# Substitutions in a minibinder against an actinomycete DUF7455 protein

The target, a DUF7455 domain-containing protein from Actinomycetes: MTTTASPDLTASALTAADRCDACGAQGYVRVLMDAGELIFCAHHARKHAETIDRVATHVHDETSKLYEPESAEA

The starting minibinder, 91 residues long: MILEKLEDLLRAADRADSIKSKKDFRDFLEDVAINVNKVYKEVKNKDDKKFFRKLLKKILKEIEKFNKKFPDDDDLAEIYLLILKSILRKI

Predicted complex (target, then binder):
């Protein structure tokens, strides 16, 4: 396992092939639960945010990629 | 055996008239989703996968029937339904 310099686990990293389980759009959030795993686009992650927060055992959230390319310093 | 657990859940679903409240439905969905995920991770051979796929399709049919009874109540039912559909796609 690599160091924390790569904060997302390789197994949990999201690629172009990882599609939202609700609509098929690009996945940005992987949710782990006792019942299994789901991948959500930003829209559906927001839609289900309260439930995810209540039941998820782990959330890998890459939605910041939607905002980080804006350059926080610019 | 995990498949035995799923058959027990199906028997409970076949007696679906016993599901009379939103709580009963959510409890059923939680049990189903947890056990389906366990079976998915444990099932290996083709015959067990075929049986699992058949059971999961039947379970989803029952869940969708009851989901119409308890709409807009709790987002959790939709989440469990998405999990089950995701697993069915992966088998």
């Amino acid at each position: 396992m690599t160091t924390t310099a790569s904060p997302d686990l390789t197994a949990s990293a999201l690629t172009a092939a990882d599609r939202c389980d609700a609509c098929g759009a690009q996945g940005y959030v992987r949710v782990l639960m006792d019942a299994g795993e789901l991948i959500f686009c930003a829209h559906h992650a927001r839609k289900h945010a309260e439930t995810i927060d209540r039941v998820a055992t782990h959330v890998h959230d890459e939605t910041s990629k939607l905002y980080e390319p804006e350059s926080a310093e610019a | 055996m995990i498949l035995e657990k799923l058959e027990d859940l199906l028997r409970a679903a076949d007696r679906a008239d016993s599901i009379k409240s939103k709580k009963d439905f959510r409890d059923f969905l939680e049990d189903v989703a947890i056990n389906v995920n366990k079976v998915y991770k444990e099932v290996k051979n083709k015959d067990d996968k075929k049986f699992f796929r058949k059971l999961l399709k039947k379970i989803l049919k029952e869940i969708e029937k009851f989901n119409k009874k308890f709409p807009d109540d709790d987002d959790l039912a939709e989440i469990y339904l998405l999990i089950l559909k995701s697993i069915l796609r992966k088998i």

The site centres on a hydrophobic patch formed by the target's strand residues Leu38 and Phe40 and loop residues Ala22, Met33 and Ala35. Beside it, a target helix presents His48, Thr51, Arg54 and Val55, while the target's Asp21 and Asp34 add negative charge.

The binder lays helix 4 across this patch, using Ile79, Tyr80, Leu82 and Ile83. On its helix 2, Ile34 and Asn37 meet the target loop around Ala35. Every structure and binding change described here is computed, not measured. Residues belong to the binder unless assigned to the target.

## 1. Ala33Gly/Ile83Phe

Ala33, on helix 2, grazes target Ala35, while Ile83 rests against target Met33, Ala35 and Leu38. In this mutant, interaction with the target is predicted to be essentially unaffected, so the starting design stays.

Phe83 keeps those partners and adds target Gly36, and Asn37 shifts its hydrogen bond from the backbone of target Asp34 to that of Ala35. There seems to be room for a ring, although the two substitutions could be offsetting each other.

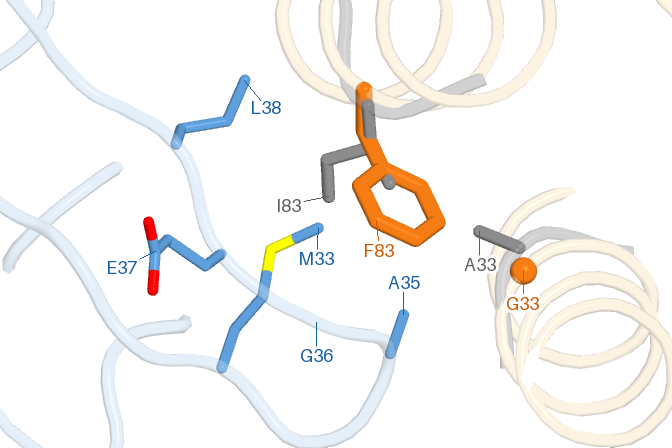
Ile83Phe and Ala33Gly, with old side chains in gray, new ones in orange, and target Met33, Ala35, Gly36, Glu37 and Leu38 in blue. These views use one predicted model apiece and draw its polar contacts as dashes; only those that persist from model to model count as bonds in the text.

## 2. Ile34Met/Leu76Phe

Ile34 lies against target Asp34 and Ala35, and Leu76, on helix 4, against target Thr51 and Val55. The expected effect is that binding gets neither stronger nor weaker, and neither substitution is kept.

Met34 retains only target Asp34, and Phe76 only target Val55. Small gains elsewhere, such as Tyr80 reaching target Met33, may balance these losses.

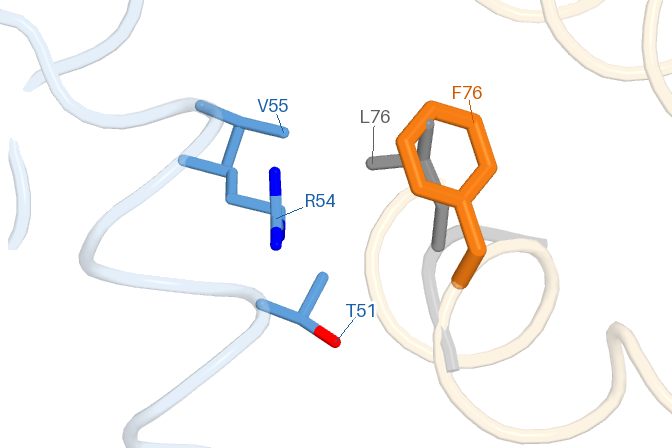
Leu76Phe beside target Thr51, Arg54 and Val55.

## 3. Glu78Phe/Tyr80Trp

On helix 4, Glu78 forms a salt bridge with target Lys47 and leans on target His48, while Tyr80 contacts target Ala35. This pair weakens predicted affinity and is dropped.

Phe78 now meets target Ala22 and Trp80 meets target Val55. The salt bridge disappears, Ile34 leaves target Ala35, and Asp75 loses its hydrogen bond to target Thr51. The larger rings may find new partners at the expense of the existing fit.

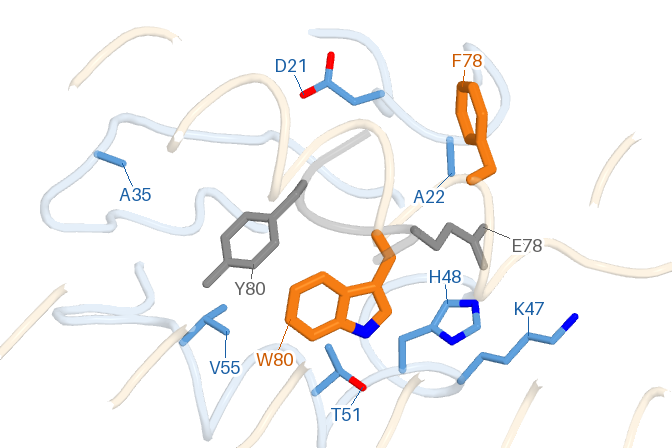
Glu78Phe and Tyr80Trp among target residues including Ala22, Ala35, Lys47, His48 and Val55.

## 4. Asn37His/Tyr80Ile

Asn37 hydrogen-bonds to the backbone of target Asp34 and sits against target Ala35 and Gly36. Tyr80 touches the same alanine. For this mutant, modelled binding deteriorates sharply, and the starting design stands.

The binder can no longer be placed reliably, so there are no new contacts to interpret. Histidine may fail to reproduce the small amide's fit against the backbone, but replacing the tyrosine could matter as much.

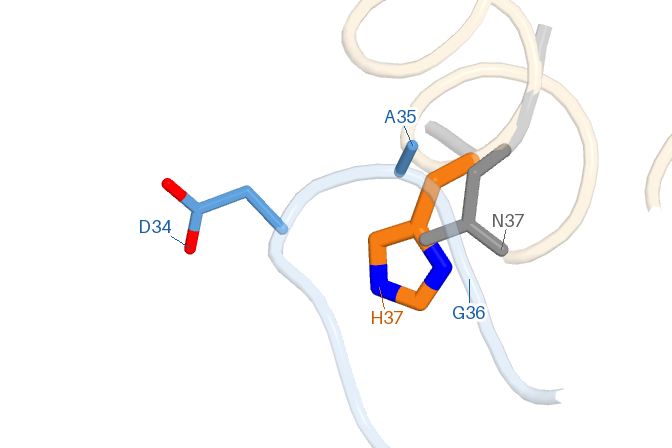
Asn37His, with the mutant laid onto the earlier design's pose, beside target Asp34, Ala35 and Gly36.

## 5. Ile34Leu/Ile83Phe

Ile34 contacts target Asp34 and Ala35, and Ile83 contacts target Met33, Ala35 and Leu38. With these substitutions, interaction is predicted to be favoured, and the mutant becomes the best design so far.

Leu34 keeps both partners, and Phe83 covers target Ala35, Gly36 and Leu38. Asn37 now bonds to the backbone of target Ala35, and Tyr80 reaches target Met33. A flat ring plausibly suits the exposed backbone at a glycine. However, Phe83 brought no gain alongside Gly33, so the credit belongs to the pair.

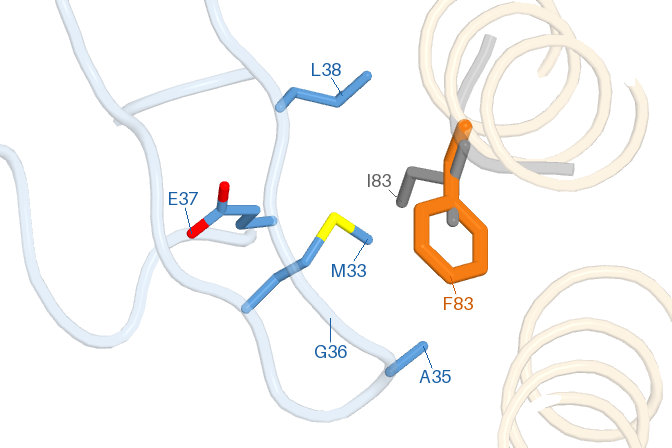
Ile83Phe with target Met33, Ala35, Gly36, Glu37 and Leu38.

## 6. Leu34Val/Asp75Pro

Leu34 spans target Asp34 and Ala35, while Asp75, near the start of helix 4, hydrogen-bonds to target His48. The computed effect is that binding gets weaker, so both substitutions are set aside.

Val34 reaches only target Ala35, and Pro75 just brushes target Thr51. Neighbouring Asp74 also loses a salt bridge to target Arg54. Valine's shorter reach could be responsible, as could a backbone adjustment around the proline.

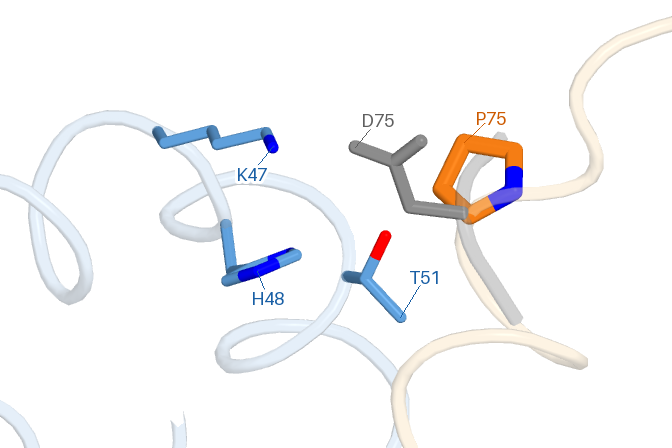
Asp75Pro near target Lys47, His48 and Thr51.

## 7. Asp73Glu/Asp74Ser

Asp73, in the loop before helix 4, has no consistent target partner, whereas Asp74 makes the salt bridge to target Arg54. This pair improves predicted affinity and joins Leu34 and Phe83 in the best design so far.

Glu73 takes over the salt bridge, and Ser74 makes no lasting contact. The longer glutamate may reach the arginine more comfortably from the loop, and removing one acid may ease repulsion in this acidic stretch. Asp75 lets go of target His48, suggesting that this hydrogen bond is dispensable.

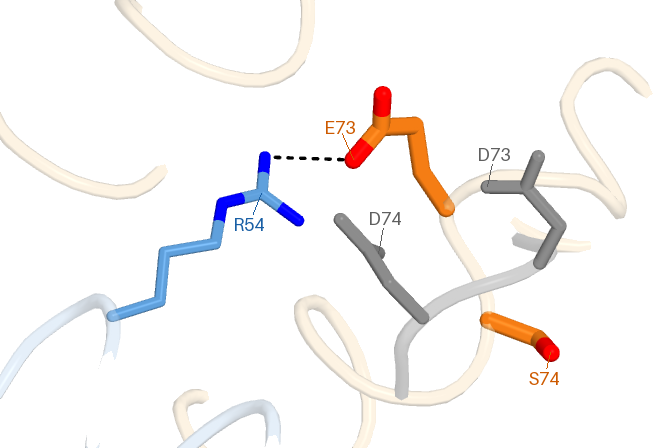
Asp73Glu and Asp74Ser beside target Arg54, with the old binder laid onto the new pose.

## 8. Arg26Lys/Glu78Asp

Arg26, on helix 2, sits near the like charge of target Arg54, and Glu78 rests on target His48. For this mutant, binding is expected to deteriorate, and it is not carried forward.

Lys26 and Asp78 make only glancing contact with those respective residues. Both charges are conserved, which points to side-chain length or shape. Aspartate may simply be too short to lie against the histidine.

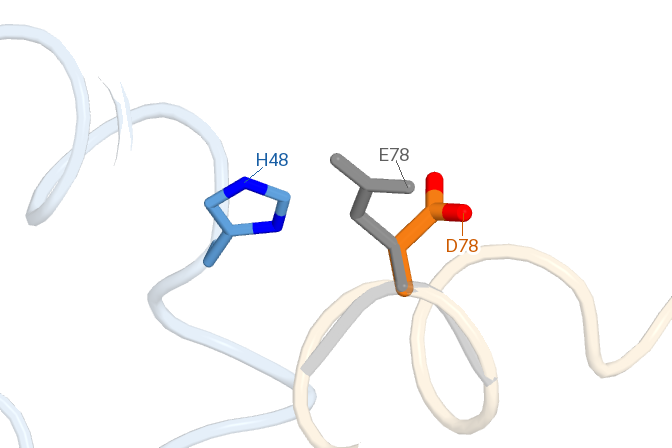
Glu78Asp beside target His48.

## 9. Ala33Asp/Glu73Asp

Ala33 lightly touches target Ala35, and Glu73 pairs with target Arg54. Here interaction is predicted to be strongly disfavoured, so the best design so far is unchanged.

Asp73 fails to hold the salt bridge, Asp33 only skims target Met33, and Leu34 comes away from target Asp34 and Ala35. New contacts, including Tyr40 with target Ala35, suggest that helix 2 has shifted. Both shortening the acid at 73 and placing a charge beside a nonpolar surface could contribute.

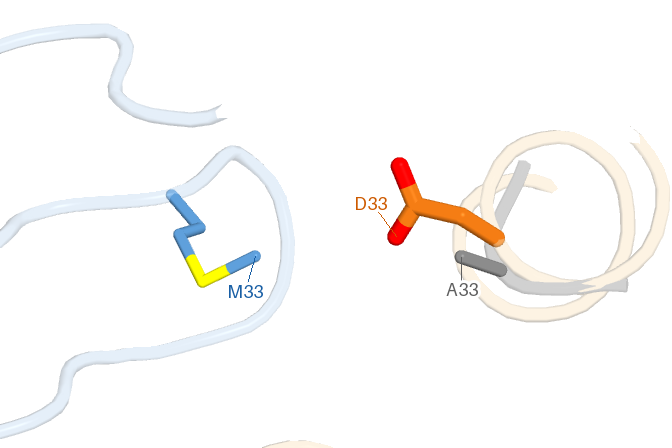
Ala33Asp near target Met33, with the old binder laid onto the new pose.

## 10. Arg26Ser/Ser86Asp

Arg26 lies close to target Arg54, while Ser86, late in helix 4, grazes target Asp21. The predicted effect is weaker binding, and the mutant is dropped.

Ser26 removes one like-charge pairing, but Asp86 creates another with target Asp21, which loses its salt bridge to Arg89. Glu30 also approaches target Asp34. Repulsion between acids probably outweighs any relief at position 26.

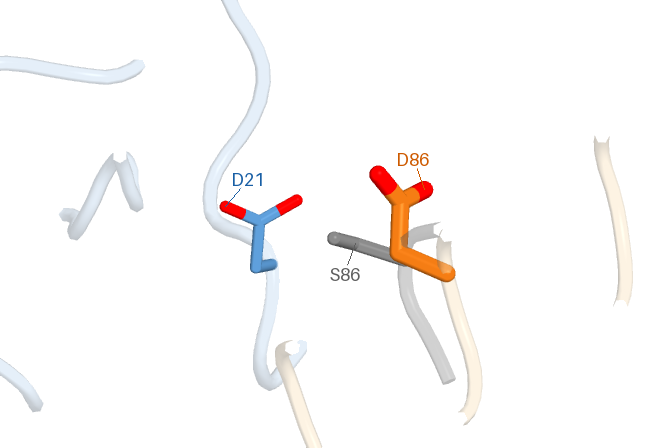
Ser86Asp beside target Asp21.

## 11. Tyr80Ile/Leu82Asp

Tyr80 contacts target Met33, and Leu82 nestles against target Ala22 and Phe40. These substitutions greatly weaken computed affinity and are discarded.

No dependable binding arrangement emerges. Burying a carboxylate against a hydrophobic patch should be costly, but Tyr80Ile also appeared in mutant 4, so Asp82 cannot take the blame alone.

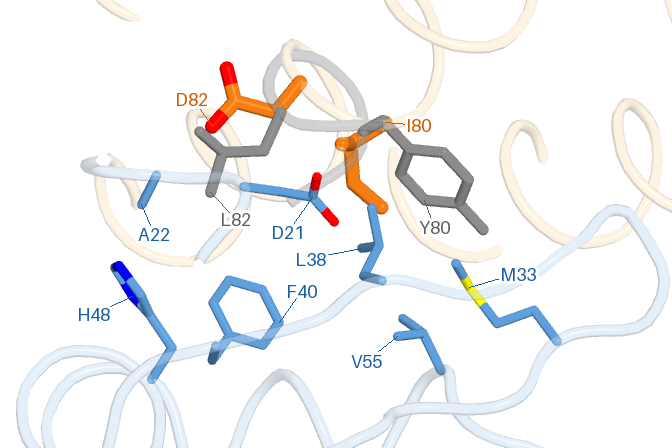
Leu82Asp and Tyr80Ile with target residues including Ala22, Met33, Leu38 and Phe40.

## 12. Leu82Tyr/Ser86Asn

Leu82 sits on target Ala22 and Phe40, and Ser86, one turn along, brushes target Asp21. For this mutant, predicted binding deteriorates, so neither substitution is kept.

Tyr82 retains the leucine's partners, reaches target Asp21 and hydrogen-bonds to target His48. Asn86 bonds to target Asp21, while Arg89 loses its salt bridge there. The added hydrogen bonds may not repay the lost ion pair and the cost of stripping water from polar groups.

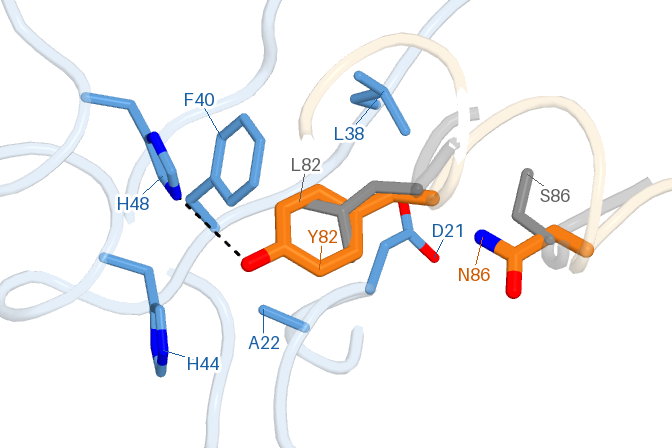
Leu82Tyr and Ser86Asn with target residues including Asp21, Ala22, Phe40 and His48.

## 13. Ala33Ser/Leu34Ile

Ala33 skims target Ala35, and Leu34 lies against target Asp34 and Ala35. In this mutant, modelled interaction is about unaffected, and the best design so far stays.

Both new residues keep the old contacts, and Phe83 adds target Met33. Position 33 apparently accepts a small neutral side chain. Restoring isoleucine at 34 with little effect also cautions against crediting leucine alone for mutant 5.

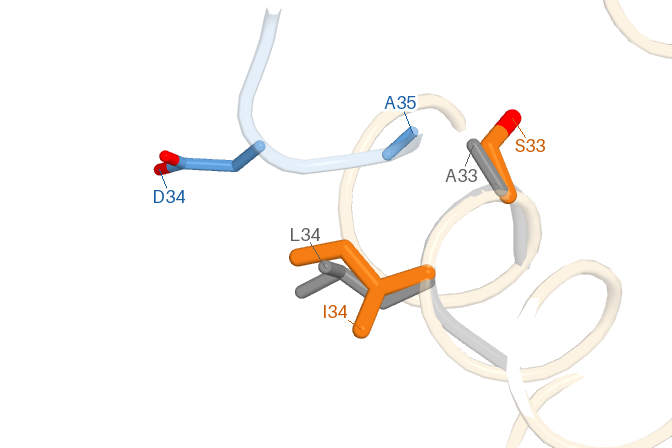
Leu34Ile and Ala33Ser beside target Asp34 and Ala35.

## 14. Asn37Leu/Tyr80Glu

Asn37 hydrogen-bonds to the backbone of target Ala35, and Tyr80 rests on target Met33. The expected effect is that binding gets much weaker, and the pair is rejected.

Neither new side chain holds a target contact, and Leu34 loses both its partners. Leucine's side chain cannot make the hydrogen bond, and glutamate is a poor match for methionine, so together they probably loosen the hold on this target loop.

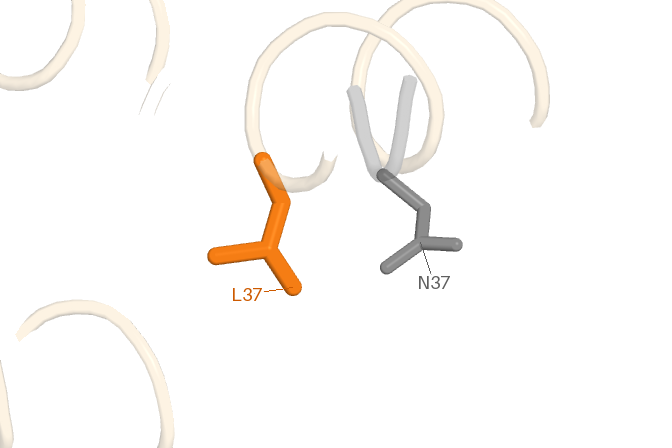
Asn37Leu, with the old binder laid onto the new pose and no target residue close enough to be drawn.

## 15. Ile79Trp/Tyr80Phe

Ile79 fits among target Phe40, His48 and Thr51, while Tyr80 touches target Met33. This pair severely weakens predicted affinity and is not retained.

The binder's placement is too uncertain to read contacts from. Tryptophan may well be too bulky for the central position at 79, although loss of the tyrosine hydroxyl is not tested separately.

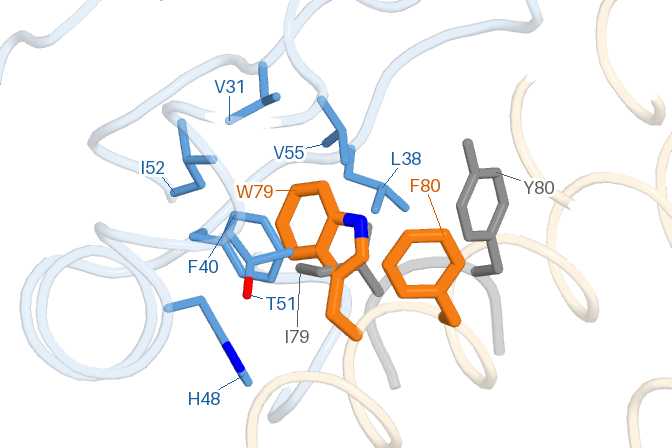
Ile79Trp and Tyr80Phe with target residues including Leu38, Phe40, His48 and Thr51.

## 16. Ala33Phe/Leu82Ala

Ala33 makes marginal contact with target Ala35, and Leu82 covers target Ala22 and Phe40. For this mutant, computed binding deteriorates markedly, and it is set aside.

Phe33 settles against target Met33 and Ala35, but Phe83 loses target Ala35 and Gly36. Ala82 touches target Asp21 and Ala22 without reaching Phe40. The new ring may compete with Phe83 for the loop, while the alanine leaves the hydrophobic patch underfilled.

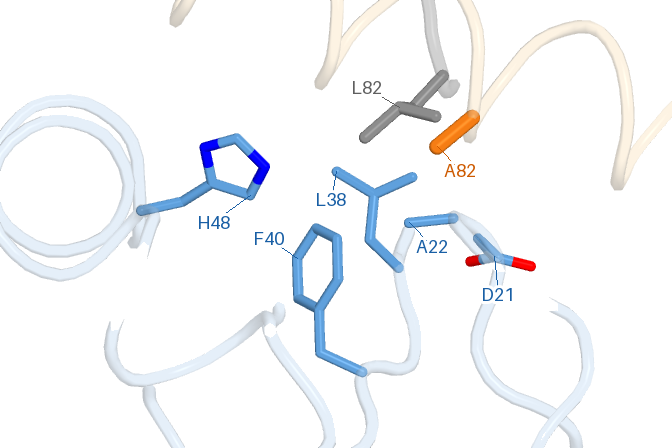
Leu82Ala with target Asp21, Ala22, Leu38, Phe40 and His48.

## 17. Ala33Met/Ile79Lys

Ala33 is just within reach of target Ala35, and Ile79 contacts target Phe40, His48 and Thr51. With these substitutions, interaction is predicted to be heavily disfavoured, so neither is adopted.

There is no trustworthy pose to inspect. A lysine charge buried in a largely nonpolar site is a plausible cause, and extra bulk at 33 may add to it.

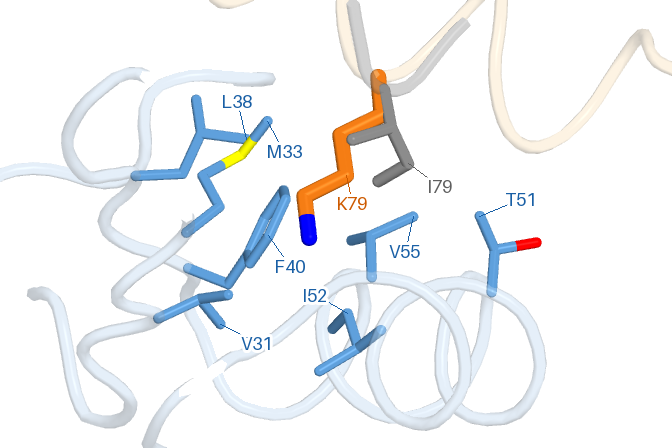
Ile79Lys, with the mutant laid onto the earlier design's pose, among target residues including Met33, Leu38, Phe40 and Thr51.

## 18. Leu76Tyr/Arg89Lys

Leu76 leans on target Thr51, and Arg89, at the far end of helix 4, pairs with target Asp21. The modelled effect is that binding gets weaker, leaving the best design so far in place.

Tyr76 spreads over target Thr51, Arg54 and Val55, but Lys89 finds no stable partner. Positive charge alone seems insufficient for the salt bridge, which may need arginine's reach and forked head. A cost from the tyrosine cannot be excluded.

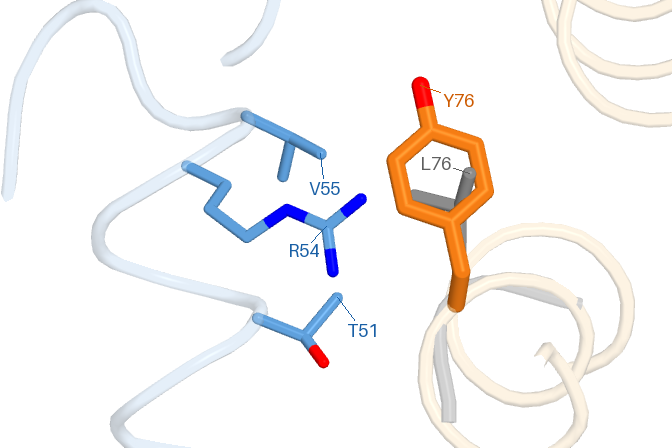
Leu76Tyr beside target Thr51, Arg54 and Val55.

## 19. Asn37Tyr/Leu76Tyr

Asn37 bonds to the backbone of target Ala35, and Leu76 contacts target Thr51. This pair greatly weakens predicted affinity and is dropped.

Tyr76 touches target Thr51 and Val55, but Tyr37 only grazes target Ala35, and Leu34 loses its hold on the target loop. The fall is larger than in mutant 18, which shares Tyr76, suggesting that a bulky ring is a poor replacement for Asn37.

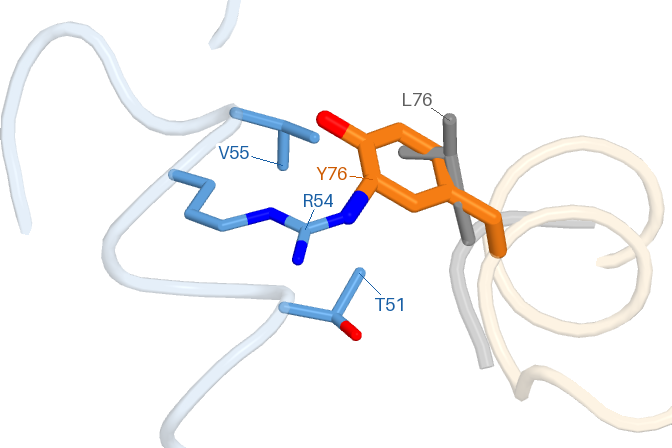
Leu76Tyr with target Thr51, Arg54 and Val55.

## The resulting design and what the target wants

The overall best is mutant 7, which carries Ile34Leu/Asp73Glu/Asp74Ser/Ile83Phe. It is predicted to bind far better than the starting design, and its interface is modelled with confidence.

Its sequence: MILEKLEDLLRAADRADSIKSKKDFRDFLEDVALNVNKVYKEVKNKDDKKFFRKLLKKILKEIEKFNKKFPDESDLAEIYLLFLKSILRKI

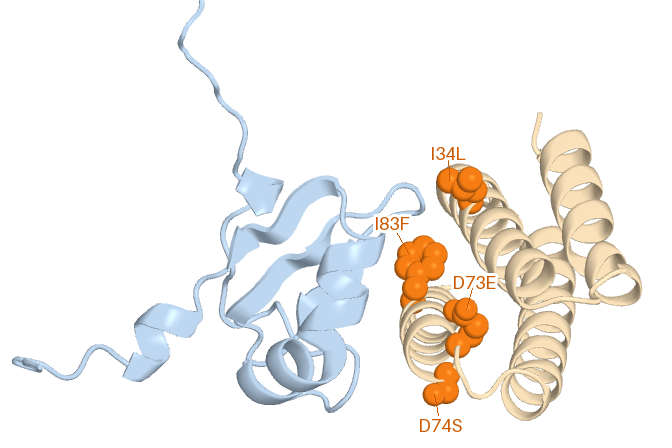
The whole final complex, with the target in pale blue, the binder in pale orange and side chains that differ from the start as orange spheres.

Because the substitutions came in pairs, preferences at single positions remain inferences. At the centre, the predictions favour medium-sized aliphatic side chains, Ile79 and Leu82, against target Phe40. Beside them, Tyr80 meets target Met33, Phe83 covers target Ala35, Gly36 and Leu38, and Leu76 rests on target Thr51. On helix 2, they favour a small neutral residue at 33, leucine or isoleucine at 34, and asparagine at 37 to hydrogen-bond to the target backbone.

At the rim, the predictions favour long charged side chains: Glu73 paired with target Arg54, Arg89 paired with target Asp21, and Glu78 lying against target His48. They argue against shortening these three, placing an acid at 86, or putting charge or bulk at 33, 79 or 82. Every mutant that replaces Asn37 or Tyr80 is also predicted to bind less well, so both are best left in place.